The binder covers a largely acidic surface on 8-oxo-dGTP diphosphatase from Verrucomicrobiales, made up of an aspartate-rich loop, the neighbouring strands and the end of the C-terminal helix. It is a 74-residue minibinder that meets this surface mainly through its first two helices. Every structure and binding outcome here comes from computation, and nothing has been measured.

Target sequence: MINVVCAVIQDDDGRVMACQRSEHQSHAGKWEFPGGKVETGEDPRDALRREIREELGCEIEVGDRLPEVKHDYGDVAICLIPFVCRLGEGAEPVPHEHAAVRWLEEGDFPSLDWAEADIPIWRHWIGGQ

Starting binder: QPPSPVAREQLKGLARSLIRLQRRIAANGGSPEQLAKFARISRRLHERARKHGFTEEELAAFVRAESREIAAEQ

Swaps always refer to the binder. Each mutant is built on and compared with the reference, the best design so far, which is initially the starting binder.

## Mutant 1: P2R/E9W/A71E

For P2R/E9W/A71E, the model expects binding to fall. In helix 1, tryptophan leaves target D64 and spreads across target G63, V84, C85, R86 and W125. Its bulk may disturb the fit, since binder R20 loses its salt bridge to target E61, and binder L14 and I41 lose their packing on the aspartate loop. Positions 2 and 71 make no lasting contact.

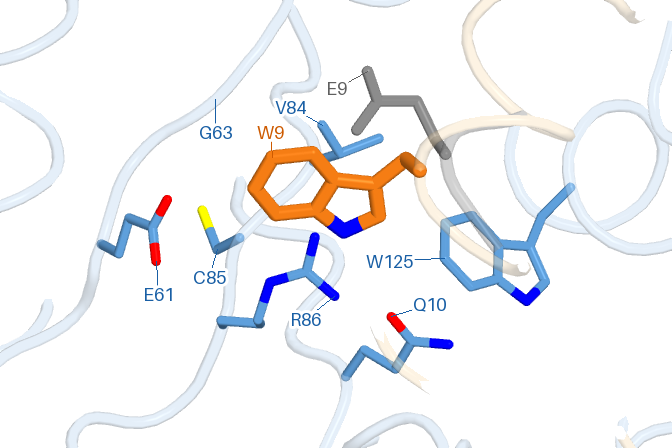
E9W near target V84, R86 and W125, with the old side chain gray, the new one orange and target residues blue. The close-ups each come from a single predicted structure, whose polar contacts are dashed; only those that persist from model to model count as bonds in the text.

## Mutant 2: R48K

The R48K mutant outperforms the reference in predicted binding. Both side chains carry a positive charge and only graze target E106 from helix 2, so the contacts do not explain the gain. R48K is carried forward.

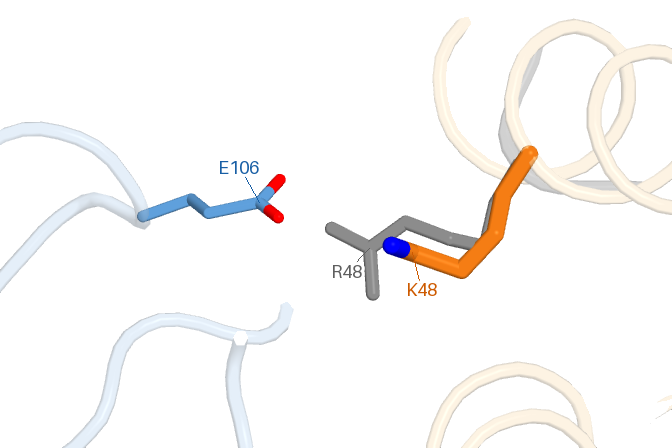
R48K beside target E106.

## Mutant 3: L14A/R40L/I41G

After L14A/R40L/I41G, modelled binding deteriorates sharply, and the binder cannot be placed reliably. In the reference, L14 packs against target D13, R40 forms a salt bridge with it, and I41 rests on target D12. Removing both packing and charge probably leaves this loop unsupported.

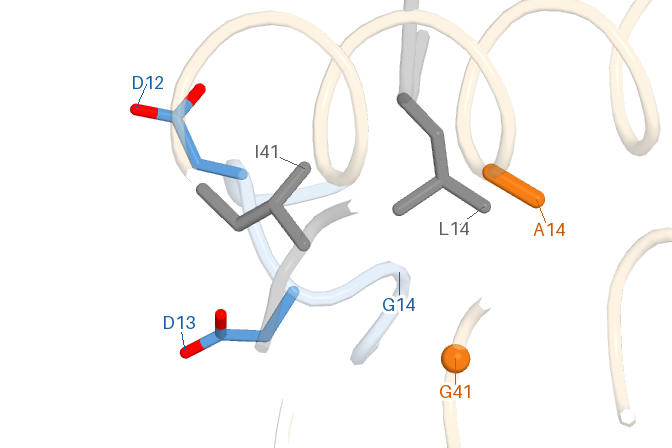
L14A and I41G with target D12, D13 and G14.

## Mutant 4: E9Q

With E9Q, predicted binding stays about level. Glutamine replaces a like-charge pairing with a hydrogen bond to target D64 and adds packing against target W125. The chemistry looks more suitable, but no clear gain follows and the reference stands.

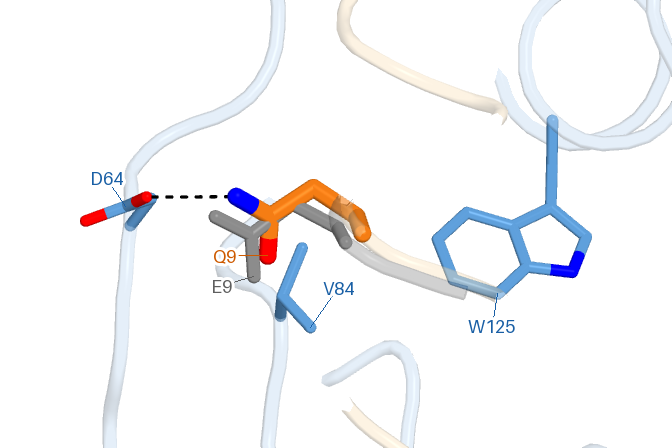
E9Q with target D64, V84 and W125.

## Mutant 5: S4T/V6G/E9Q

Given S4T/V6G/E9Q, the model expects essentially unaltered binding. Binder Q9 again hydrogen-bonds to target D64, and binder K12 gains a salt bridge there. However, position 4 loses its hydrogen bond to target G128, and glycine gives up most of valine's packing on target H124 and W125. Gains and losses may cancel.

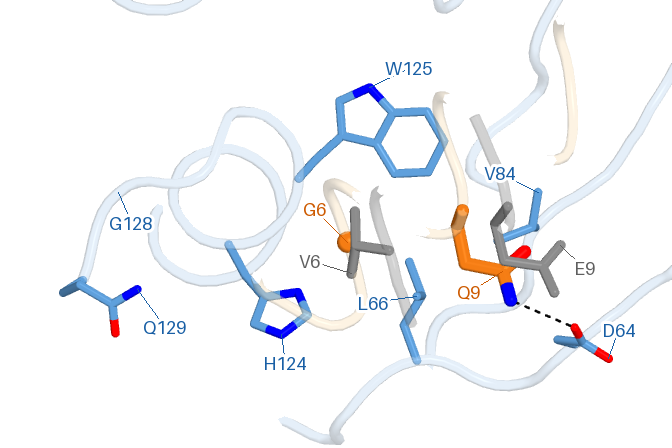
E9Q and V6G near target D64, V84, H124 and W125.

## Mutant 6: R40K

Set against the reference, R40K is predicted to bind far worse. Lysine keeps the salt bridge to target D13, yet binder K37 and I41 stop packing against target D12. Charge alone seems insufficient: arginine's broad, flat guanidinium group may hold helix 2 in a position that lysine cannot maintain.

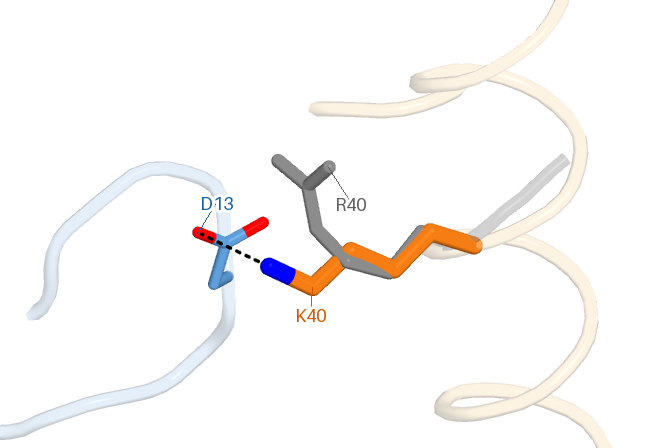
R40K beside target D13.

## Mutant 7: V6L/S17V/R40Q

For V6L/S17V/R40Q, the model expects binding to fall steeply and finds no dependable arrangement. Valine lacks the hydroxyl of binder S17, a hydrogen-bond partner of target R86 and the target D12 backbone. Glutamine cannot keep the salt bridge to target D13, and leucine adds bulk near target H124 and W125. Any of these could contribute.

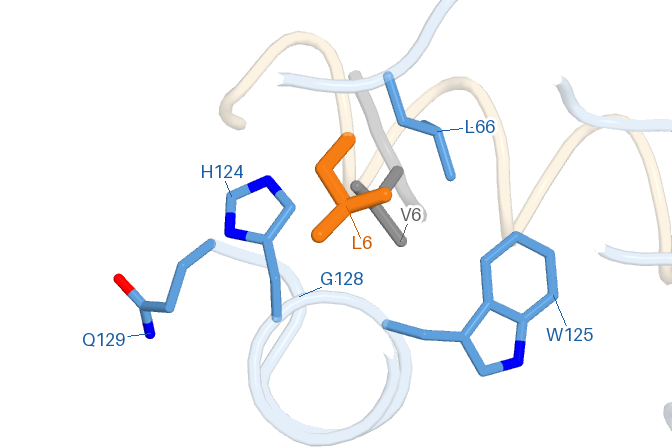
V6L near target L66, H124 and W125.

## Mutant 8: S17Q

The S17Q mutant underperforms the reference by a wide margin in predicted binding, and its placement is uncertain. Serine bridges target D12 and R86 at short range. Glutamine can also form hydrogen bonds, so its greater length is the likely problem.

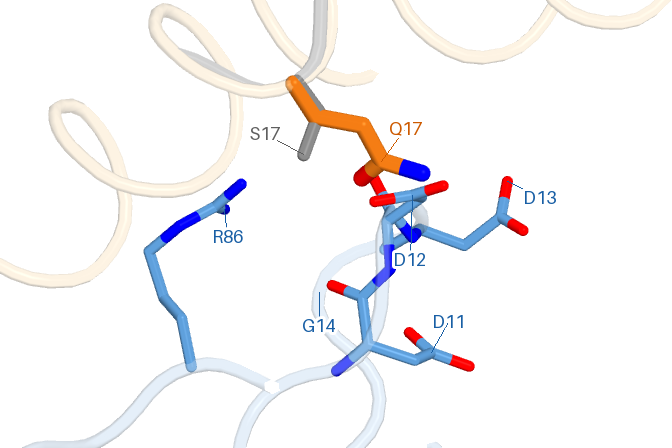
S17Q laid onto the reference pose, near target D12, D13 and R86.

## Mutant 9: G13E/S17W/R44W

After G13E/S17W/R44W, computed binding deteriorates greatly, leaving no trustworthy pose. Binder G13 and S17 both hydrogen-bond to target R86 in the reference, and larger residues probably crowd that close approach. Tryptophan at 44 also removes the charge that pairs with target E105.

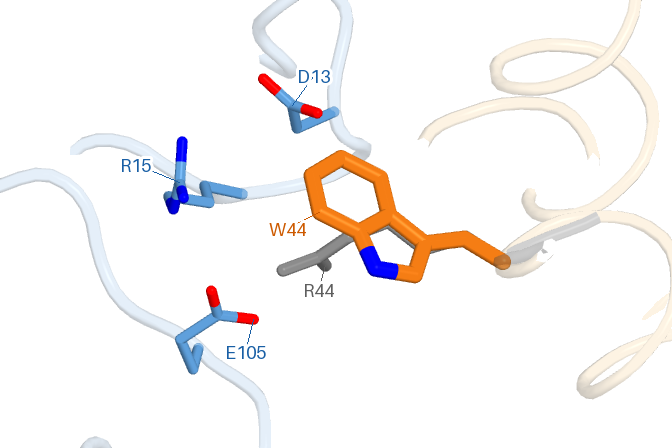
R44W laid onto the reference pose, with target D13, R15 and E105.

## Mutant 10: L14Y/R16K/I41Q

With L14Y/R16K/I41Q, predicted binding drops heavily and the docking becomes unclear. R16K keeps a positive charge at a position near target R86. The other swaps put polar groups where aliphatic side chains lie against target D13 and D12. Even an acidic loop may need snug nonpolar support, though no swap is isolated here.

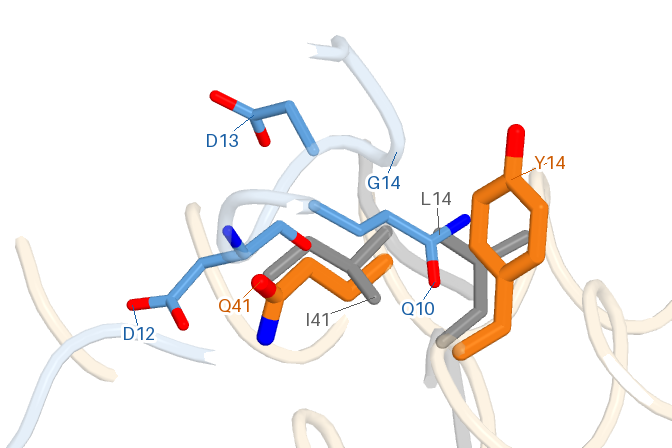
L14Y and I41Q with target Q10, D12, D13 and G14.

## Mutant 11: P5L/V6G/S67A

Given P5L/V6G/S67A, the model expects improved binding. Early in helix 1, leucine reaches target P67 and H124, where proline has no stable contact. Glycine only brushes target H124 and W125, binder K12 gains a salt bridge to target D64, and binder position 67 stays off the interface. Leucine's new packing is a plausible cause, but it is not tested alone. This mutant becomes the reference.

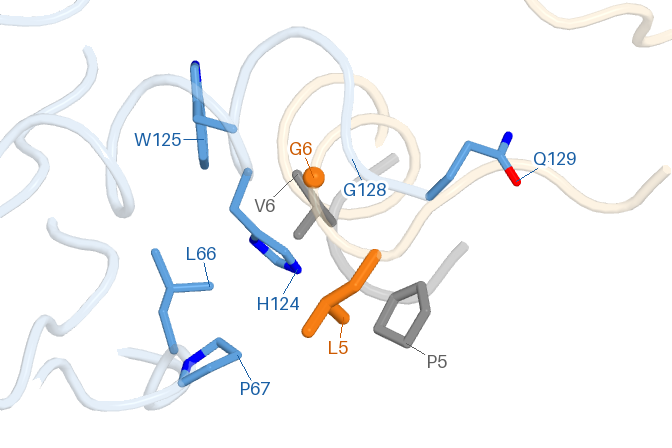
V6G and P5L near target P67, H124 and W125.

## Mutant 12: G6T/Q10V/R44K

Compared with the reference, G6T/Q10V/R44K is judged far worse in modelled binding, with no reliable placement. Valine cannot reproduce the hydrogen bond from binder Q10 to the target W125 backbone. Lysine may fail to span the target D13 backbone and target E105 as arginine does, while threonine adds bulk near target H124. Their effects cannot be separated.

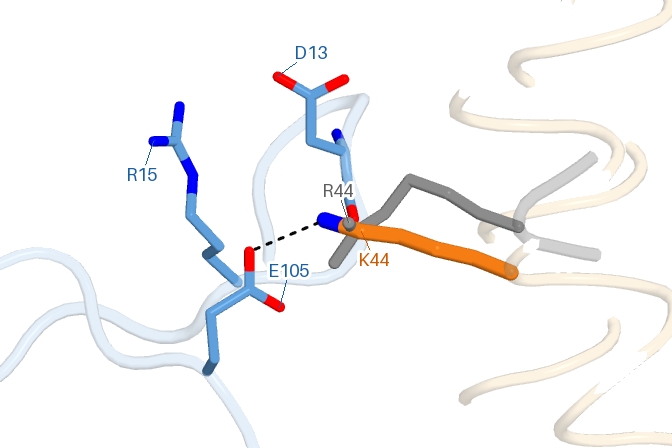
R44K with target D13, R15 and E105.

## Mutant 13: K12Y

For K12Y, the model expects binding to fall. The salt bridge from helix 1 to target D64 disappears, and the uncharged tyrosine finds no lasting partner. This suggests that the charge pair is useful.

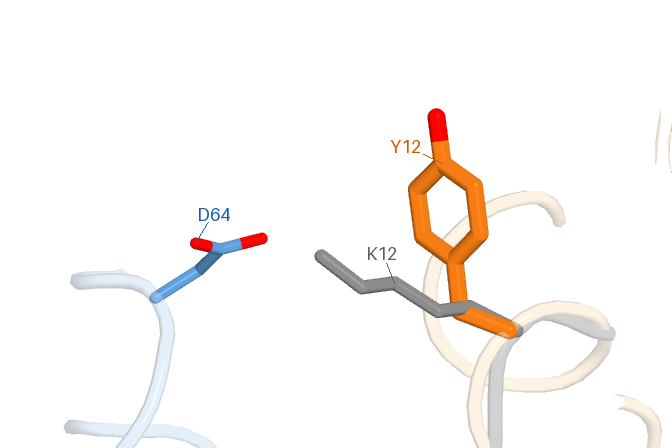
K12Y beside target D64.

## Mutant 14: L5R/L14R/K37N

The L5R/L14R/K37N mutant falls far short of the reference in predicted binding and has no convincing pose. Arginines replace leucines that pack against target P67 and H124, and against target D13 and G14. Asparagine forfeits the salt bridge to target D12. Extra positive charge apparently cannot substitute for fit, even on an acidic surface.

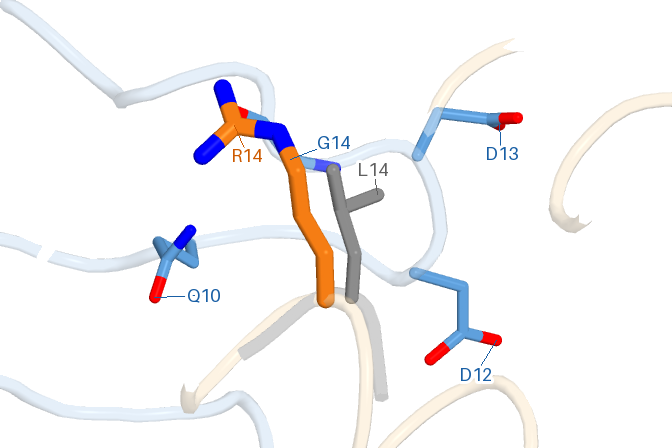
L14R laid onto the reference pose, with target Q10, D12, D13 and G14.

## Mutant 15: L5K/R24K/R44H

After L5K/R24K/R44H, modelled binding deteriorates severely. Binder K5 lies against target L66 instead of P67 and H124, and position 24 loses its salt bridge to target E89. Histidine at 44 scarcely reaches target D13 and loses the pairing with target E105. Arginine's reach and charge probably matter, although the blame may be shared.

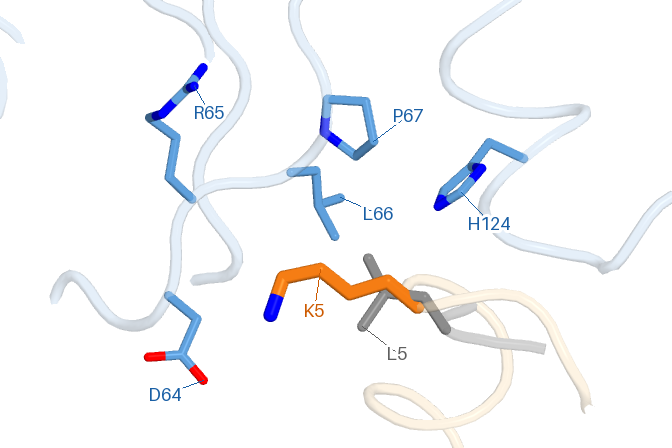
L5K near target L66, P67 and H124.

## Mutant 16: E9Q/F54L/R64E

With E9Q/F54L/R64E, predicted binding rises. Binder Q9 trades charge repulsion for a hydrogen bond to target D64 and keeps the packing on target V84 and W125. Binder positions 54, in a loop, and 64, in helix 3, make no persistent contact. Since E9Q alone is neutral on an earlier reference, the gain may depend on these swaps or on the changed background. All three are carried forward.

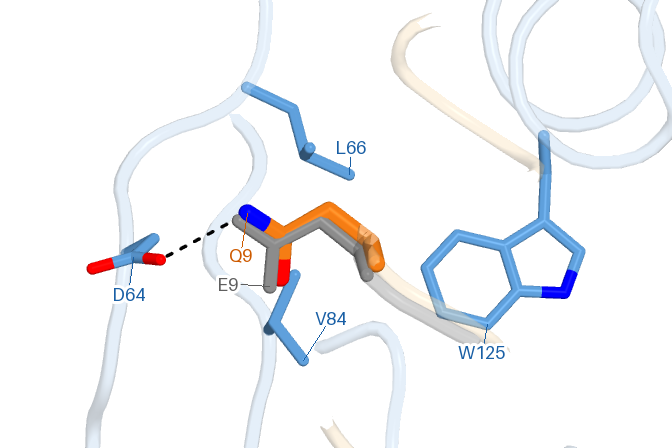
E9Q with target D64, L66, V84 and W125.

## Mutant 17: Q10Y/R20A/K37A

Given Q10Y/R20A/K37A, the model expects greatly diminished binding. Binder position 10 leaves target W125 for target Q10 and the aspartate loop, while the alanines remove salt bridges to target E61 and D12. The binder shifts, and its G13 loses the hydrogen bond to target R86. New contacts near its N-terminus apparently do not compensate.

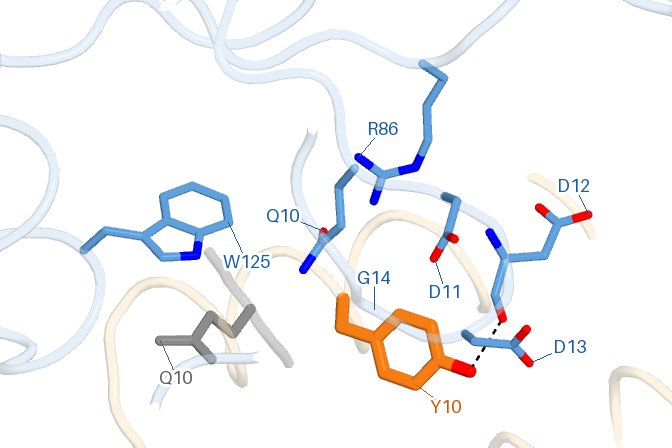
Binder Q10Y near target Q10, D12, D13, G14 and W125.

## What the target wants

The best design is mutant 16, which carries P5L/V6G/E9Q/R48K/F54L/R64E/S67A. It is predicted to bind far better than the start, and its interface is modelled with confidence.

Final binder: QPPSLGARQQLKGLARSLIRLQRRIAANGGSPEQLAKFARISRRLHEKARKHGLTEEELAAFVEAEAREIAAEQ

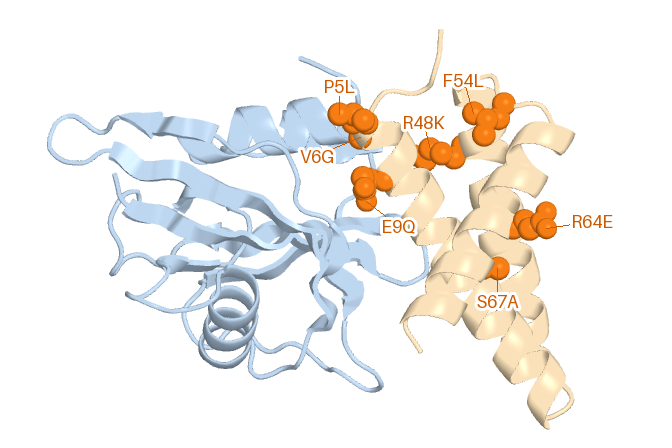
The final complex, with the target pale blue, the binder pale orange and side chains that differ from the start as orange spheres.

The predictions favor a binder that surrounds target D12 and D13 with both charge and shape: K37, R40 and R44 supply the polar contacts, and L14 and I41 the aliphatic packing. Beside target R86, they favor small binder residues, G13 and S17. Around this core, basic side chains meet target glutamates, with binder R20 pairing with E61, R24 with E89, and K48 and K51 with E106.

Early in helix 1, the favored combination has binder L5 against target H124, Q10 on the target W125 backbone, and neutral Q9 and positive K12 at target D64.

Single swaps argue against lysine at binder position 40, a longer side chain at 17 and loss of the charge at 12. Combined swaps argue, less specifically, against bulky aromatics at 9 and 10, polar or very small residues at 14 and 41, and replacing the arginine at 44.